Q: What is the target, and where does the binder sit?

A: It is a dynein light chain from tapeworms (Eucestoda). A nanobody is modelled against its helices and a neighbouring loop and strand. All structures and binding effects here are computed, not measured.

Q: The target sequence is: MALATQSCNCIQQDEDPCANKPRFIRHDLNEKLESFFLEMVYRACNIYDDPVELCTALKQCLDKKFGPMWHVIVGQTFGGHFEHDPKSFAYIQFKGLSFLMFKFG

The starting nanobody is: EVQLVESGGGLVQAGGSLRLSCAASGFTVDDSFMGWYRQAPGKQRVVVASIFLPFYPLYPDSVKGRFTISRDNAKNTVYLQMNSLKPEDTAVYYCAKRTLTNSSFKYHWGQGTQVTVSS

In silico complex, binder last:
């Protein structure tokens, strides 16, 4: 990581370029939305620690942005099987938590 | 095509107030992570305010309670209200749009506006 080492000389306490960042495990989103979902999870985790509060905040953001009937599950380990609207599924991992978000209904 | 134009900088006495504006084009501020950053001579650029969607704005302790970021979606503009200014707030202030990918932050910067706080 030689080039990243130079960019990792980070003095910004609230925006550390070397910080662990959210990543997609799986999604079917339009690629234009990828950064939005990553940023949303990153920001929510800077504000909330509790999975229930995270779910509530993320659902409110998604419902406002994309319309109602988003569902959010946050936890360490879980299985799931569900239907979802096309281009409305995201599975993100960050800070030891998994974030499952999809629109259906 | 992304452009950010800062304005509103200048010279102000300690304890005074100043409002910075950042006019954006080529994207919608409502959907974007927007931040104000500052860089004092010889120092690295640091964040002083950020705003994203309905989440609460975030501020470092050094400016919390004195600085307020806001946006006007109709004008596609972001503001920084700076109150109770101190000489240590003297810096070039930059507006930025941040994009987070799987592994990095990508920034689009404005050209900056100078703020000088005299004692």
């Amino acid at each position: 990581m030689a080039l990243a080492t130079q960019s990792c000389n980070c003095i910004q306490q609230d925006e550390d370029p070397c910080a662990n960042k959210p990543r997609f495990i799986r999604h079917d989103l339009n690629e234009k939305l990828e950064s939005f979902f990553l940023e949303m999870v990153y920001r929510a985790c800077n504000i909330y620690d509790d999975p229930v509060e995270l779910c509530t905040a993320l659902k409110q953001c998604l419902d406002k942005k994309f319309g109602p009937m988003w569902h959010v599950i946050v936890g360490q380990t879980f299985g799931g099987h569900f239907e979802h609207d096309p281009k409305s599924f995201a599975y993100i991992q960050f800070k030891g938590l998994s974030f499952l978000m999809f629109k259906f209904g | 095509e992304v452009q950010l134009v800062e304005s509103g900088g200048g010279l102000v006495q300690a304890g005074g107030s100043l409002r910075l504006s950042c006019a954006a084009s080529g994207f919608t501020v409502d959907d974007s992570f927007m931040g104000w950053y500052r860089q004092a001579p010889g120092k690295q650029r640091v964040v002083v305010a950020s705003i994203f969607l309905p989440f609460y704005p975030l501020y470092p302790d050094s400016v919390k309670g004195r600085f307020t970021i806001s946006r006007d979606n109709a004008k596609n503009t972001v503001y920084l209200q700076m109150n109770s200014l101190k000489p240590e707030d003297t810096a070039v202030y930059y507006c930025a749009k941040r994009t987070l990918t799987n592994s990095s932050f990508k920034y689009h910067w404005g050209q900056g506006t100078q703020v000088t706080v005299s004692s």

Numbering runs sequentially along each chain, without an antibody scheme, and every replacement is in the binder. What does phenylalanine 33 to leucine do in CDR1?

A: It is predicted to be neutral, so the parent sequence, the best so far, stays. Either side chain rests against target Glu39, suggesting that the ring is dispensable.

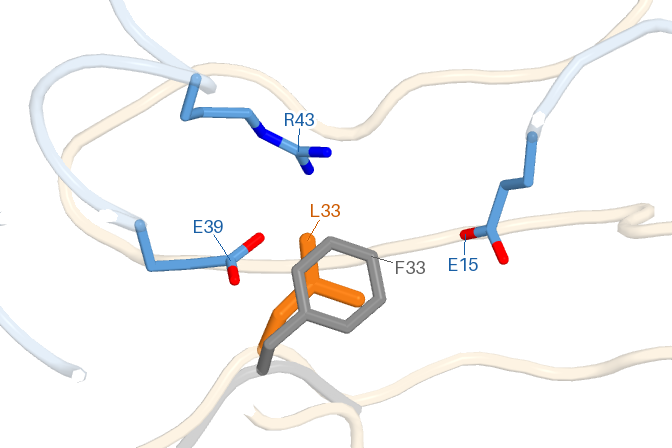
Phenylalanine 33 to leucine, with the old side chain gray, the new one orange, and target Glu15, Glu39 and Arg43 blue. Each close-up shows one of several predicted models, with close polar atoms joined by dashes; only those that persist from model to model count as bonds in the text.

Q: And its neighbour, serine 32 to tyrosine?

A: This mutant is a far better predicted binder and becomes the parent sequence. Serine has no stable partner, whereas the larger tyrosine reaches target Ser35. The binder repositions, its Asp30 gaining a salt bridge to target Lys65 while its Ser50 and Phe52 leave target Arg43, so the benefit may extend beyond the ring's own contact.

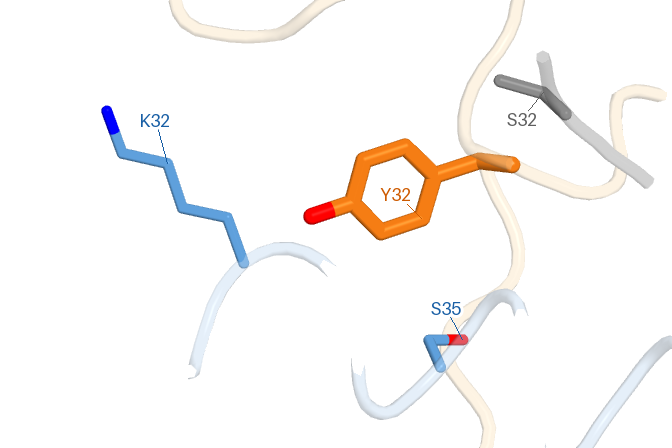
Serine 32 to tyrosine, near target Lys32 and Ser35.

Q: What about phenylalanine 33 to leucine with leucine 58 to glutamate in CDR2?

A: The pair is a predicted gain, and both carry forward. Leu58 only leans on the target's positively charged Arg43, while Glu58 forms a salt bridge with it. Leu33 meets target Glu39 and Arg43. Its earlier neutrality points toward the charge pairing, though glutamate is not tested alone.

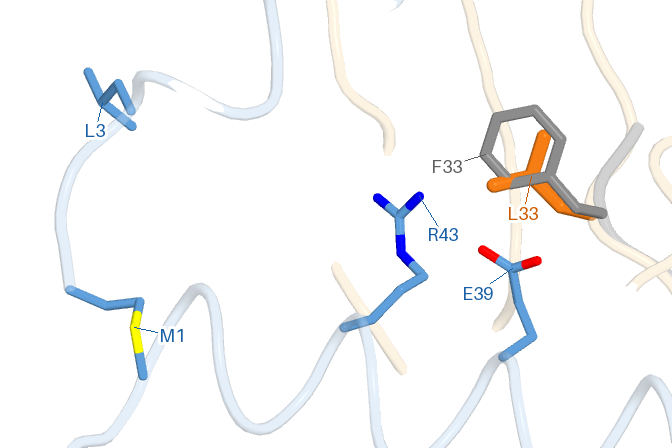
Phenylalanine 33 to leucine, near target Glu39 and Arg43.

Q: How do leucine 53 to glycine, phenylalanine 55 to glutamate and tyrosine 107 to threonine fare?

A: They are predicted to improve binding and enter the parent sequence. In CDR2, Glu55 trades broad packing against target Met40, Arg43, Ala44 and Ile47 for a salt bridge to Arg43, and Gly53 grazes target Phe36. In CDR3, position 107 loses target Ile11. More negative charge beside the arginine plausibly helps, but the credit belongs to the set.

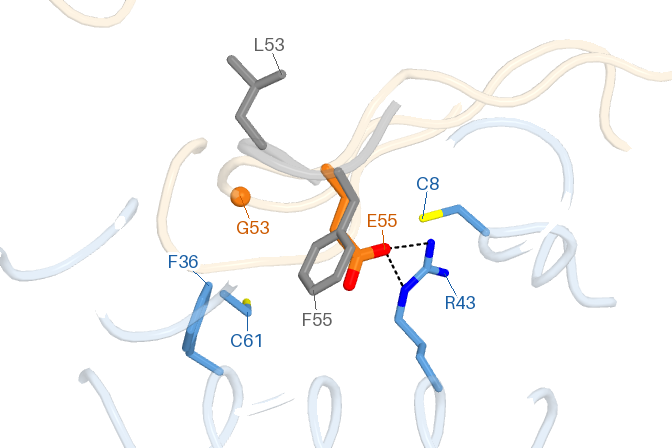
Phenylalanine 55 to glutamate and leucine 53 to glycine, near target Phe36, Arg43 and Cys61, with the old binder overlaid on the new pose.

Q: What follows from glycine 53 to histidine, arginine 98 to glutamine and leucine 100 to threonine?

A: The calculation strongly disfavors this mutant, and it is dropped. In the parent's CDR3, Arg98 pairs with target Glu39, and Leu100 lies against target Leu38 and Glu39. Removing that charge and shrinking the hydrophobic side chain could both hurt, but the mutant cannot be placed reliably, so its contacts are unknown.

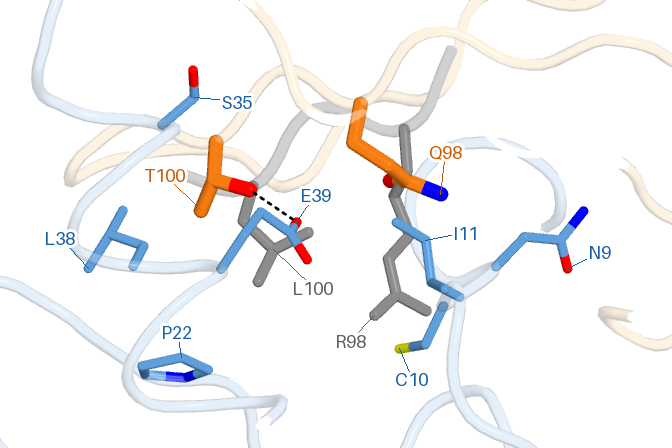
Leucine 100 to threonine and arginine 98 to glutamine, with target Ser35, Leu38 and Glu39.

Q: And serine 50 to threonine in CDR2, with leucine 100 to proline?

A: That is a large predicted loss, so the parent stands. Pro100 keeps leucine's contacts, including the backbone hydrogen bond to target Ser35, and Thr50 only brushes target Thr5. The contacts do not explain the loss, though proline's rigid ring might strain the loop.

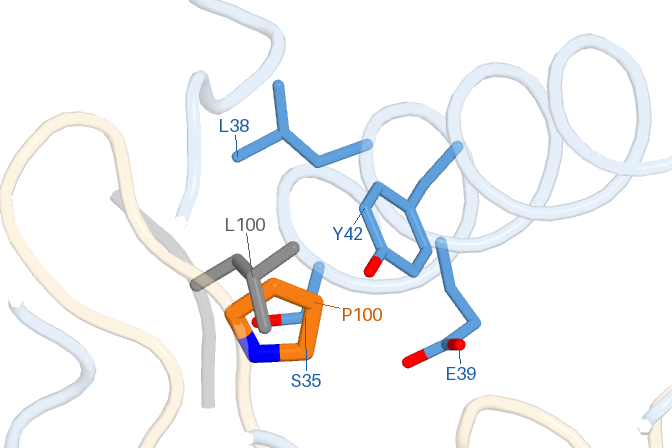
Leucine 100 to proline, near target Ser35, Leu38, Glu39 and Tyr42.

Q: What does phenylalanine 105 to leucine do in CDR3?

A: It is predicted to be tolerated, without displacing the parent. The ring's packing against target Lys21 and Tyr42 dwindles to a light touch on Lys21. New backbone hydrogen bonds from binder Thr101 and Asn102 to that lysine may compensate.

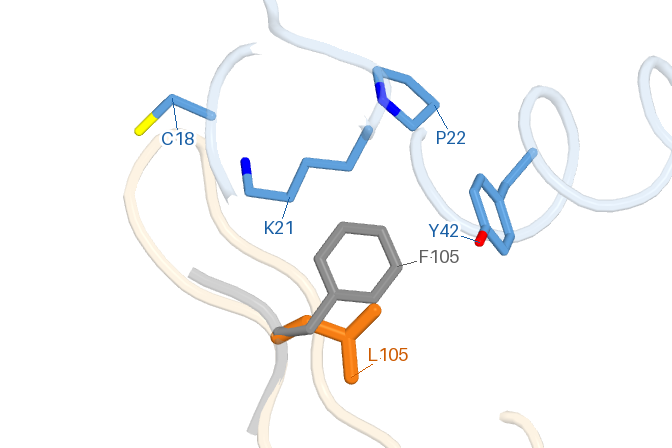
Phenylalanine 105 to leucine, near target Lys21 and Tyr42.

Q: And proline 54 to glutamine in CDR2?

A: Predicted binding hardly changes, and proline stays. Glutamine keeps contact with target Lys64 but gives up Cys61, suggesting that the proline ring is not essential.

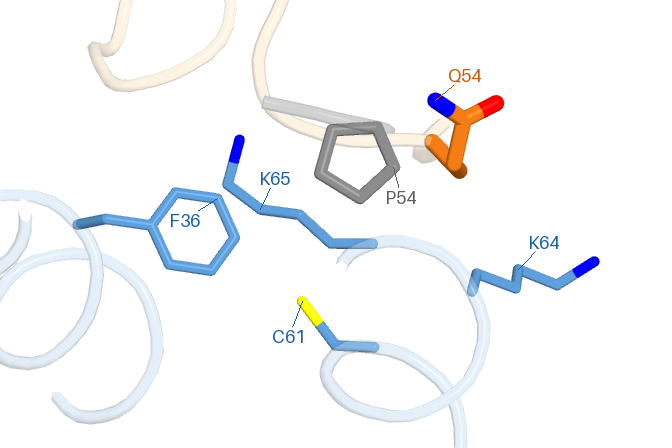
Proline 54 to glutamine, near target Cys61 and Lys64.

Q: What about aspartate 31 to tryptophan, glutamate 58 to leucine and threonine 99 to histidine?

A: This mutant is a poorer predicted binder and is set aside. Salt bridges from Asp31 to target Lys65 and from Glu58 to target Arg43 disappear, while position 99 still only skims target Ser35. In CDR1, Trp31 settles against target Leu33, Lys65 and Phe66, but that packing apparently cannot replace the charge pairs.

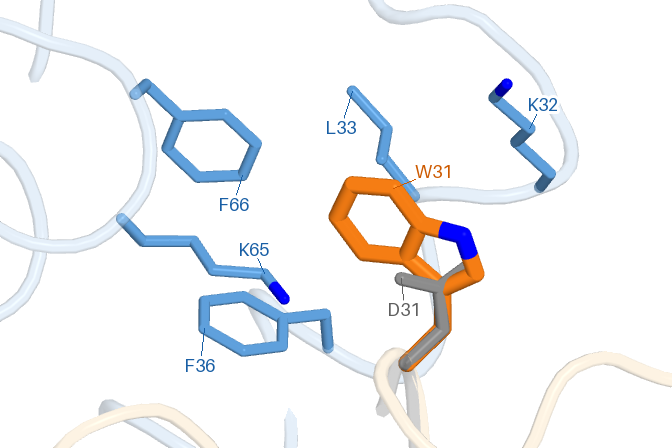
Aspartate 31 to tryptophan, near target Leu33, Lys65 and Phe66, with the old binder overlaid on the new pose.

Q: What happens with threonine 107 to tyrosine, the starting residue?

A: The calculation has no clear preference, so threonine remains. Tyrosine reaches target Gln13, where threonine has no lasting contact. This suggests that the earlier gain comes mainly from positions 53 and 55, singly or together.

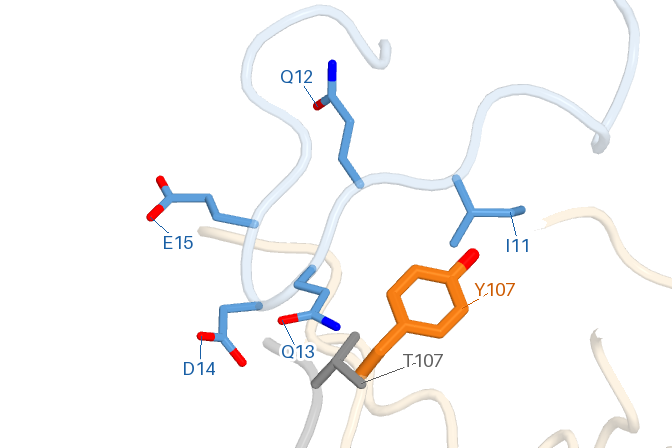
Threonine 107 to tyrosine, near target Ile11, Gln13 and Glu15.

Q: And aspartate 31 to serine with asparagine 102 to proline?

A: Together they are predicted to be severely damaging, and neither is kept. Uncharged Ser31 loses the salt bridge to target Lys65. In CDR3, Asn102 lies along the target strand at Arg23 and Phe24, hydrogen bonding to the Phe24 backbone. Proline cannot donate a hydrogen bond and meets target Leu38 instead. Either loss could matter.

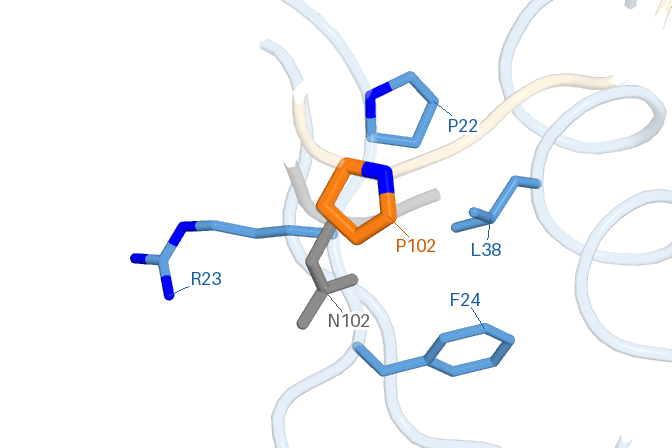
Asparagine 102 to proline, near target Arg23, Phe24 and Leu38.

Q: How does phenylalanine 105 to tyrosine compare?

A: It is an equivalent predicted binder, leaving the parent in place. The pose changes, and the ring exchanges target Lys21 and Tyr42 for glancing contacts near the target's amino terminus. Again, that packing seems optional.

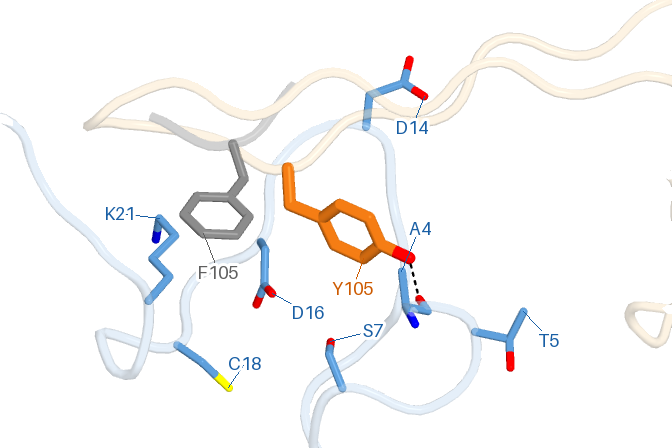
Phenylalanine 105 to tyrosine, near target Ala4, Thr5, Asp14 and Lys21.

Q: What about asparagine 102 to tyrosine with serine 104 to glycine?

A: These replacements are predicted to impair binding and are not adopted. Tyr102 makes a backbone hydrogen bond to target Lys21 but loses asparagine's hold on the strand. Position 104 stays marginal, although glycine may loosen CDR3. The strand contact looks useful, but neither replacement is isolated.

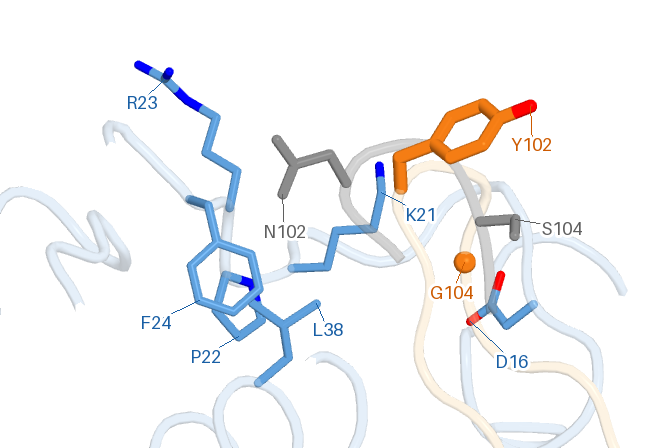
Asparagine 102 to tyrosine and serine 104 to glycine, near target Lys21, Arg23 and Phe24.

Q: And tyrosine 59 to serine in CDR2?

A: There is no real predicted gain or loss, so tyrosine stays. Neither residue steadily engages the target, which probably explains the indifference.

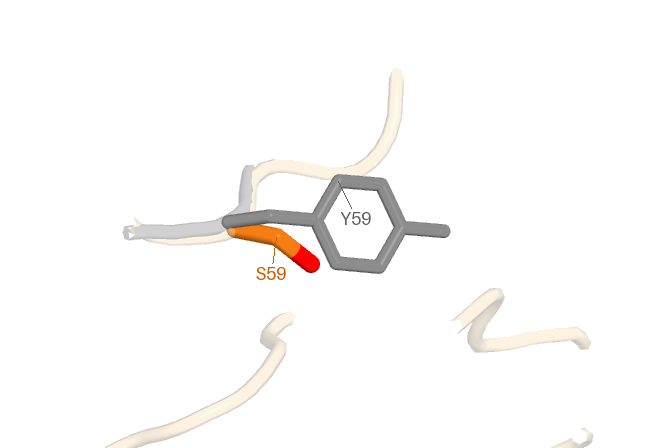
Tyrosine 59 to serine, with the old binder overlaid on the new pose and no target residue close enough to draw.

Q: What do tyrosine 56 to leucine and arginine 98 to tyrosine do?

A: They are predicted to be tolerated, and the parent is unchanged. Position 56 has no steady partner either way. Tyr98 gives up the salt bridge to target Glu39 and meets target Ala4, while binder Tyr32 gains a hydrogen bond to the backbone of target Lys32. That salt bridge therefore appears replaceable in this shifted pose.

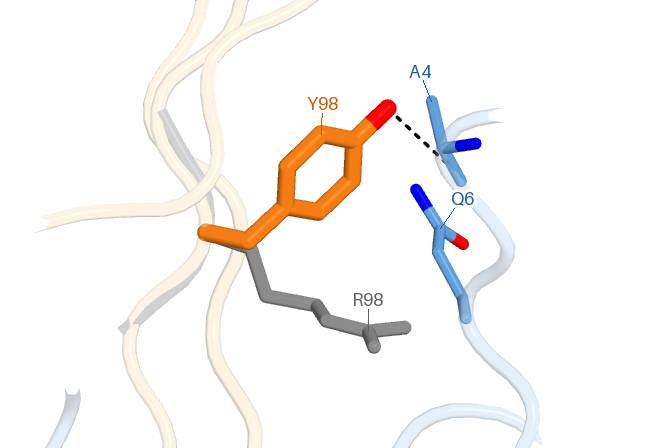
Arginine 98 to tyrosine, near target Ala4 and Gln6, with the old binder overlaid on the new pose.

Q: And tyrosine 32 to asparagine, glutamate 55 to tyrosine and tyrosine 56 to serine?

A: This mutant is disfavored by the calculation and discarded. The shorter Asn32 scarcely reaches target Ser35, Tyr55 rests against target Arg43 and Cys61 without a salt bridge, and Ser56 stays disengaged. Features of earlier gains vanish together, so the blame cannot be divided.

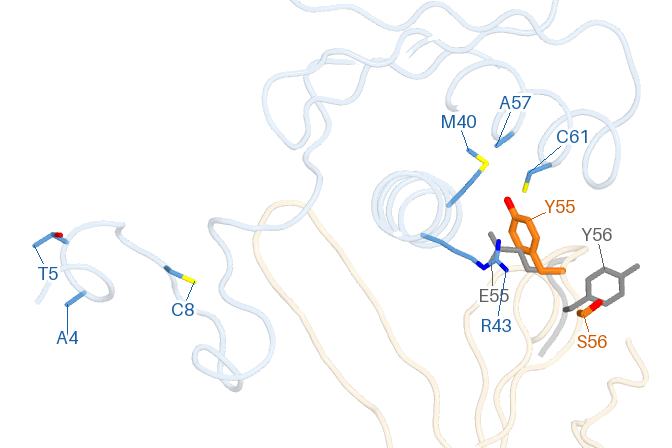
Glutamate 55 to tyrosine and tyrosine 56 to serine, near target Met40, Arg43 and Cys61.

Q: Which design comes out best overall?

A: The one carrying Tyr32, Leu33, Gly53, Glu55, Glu58 and Thr107. It is a far better predicted binder than the start, with a confidently modelled interface. Its sequence is: EVQLVESGGGLVQAGGSLRLSCAASGFTVDDYLMGWYRQAPGKQRVVVASIFGPEYPEYPDSVKGRFTISRDNAKNTVYLQMNSLKPEDTAVYYCAKRTLTNSSFKTHWGQGTQVTVSS

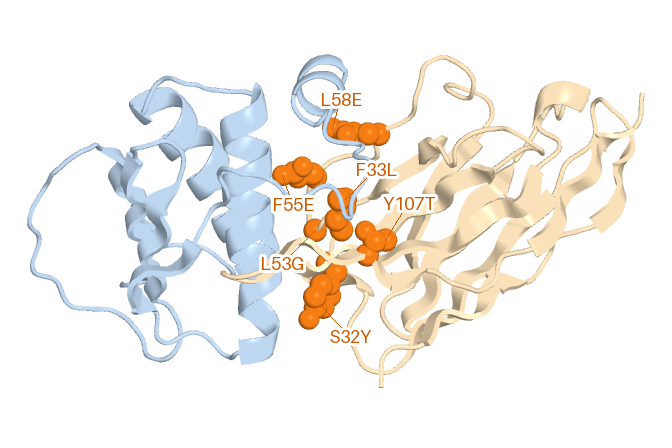
The final complex, with the target pale blue, the binder pale orange and side chains that differ from the start as orange spheres.

Q: What does this target want from a binder?

A: The predictions favor acidic side chains facing its basic ones: binder Glu55 and Glu58 at target Arg43, and binder Asp30 and Asp31 at target Lys65. They also favor Tyr32 against target Ser35, the only gain traced to a single replacement. The binder's hydrophobic Phe52, never varied, and Leu100 cover the helix around target Glu39, while its small, polar Asn102 bonds to the neighbouring strand.

Binder positions 33, 54, 59, 105 and 107 accept the alternatives tried, as do 56 and 98 in one pairing. The calculation disfavors mutants that remove the acids at 31, 55 or 58 or replace Leu100 or Asn102, notably with proline, although each of those warnings rests on combined replacements.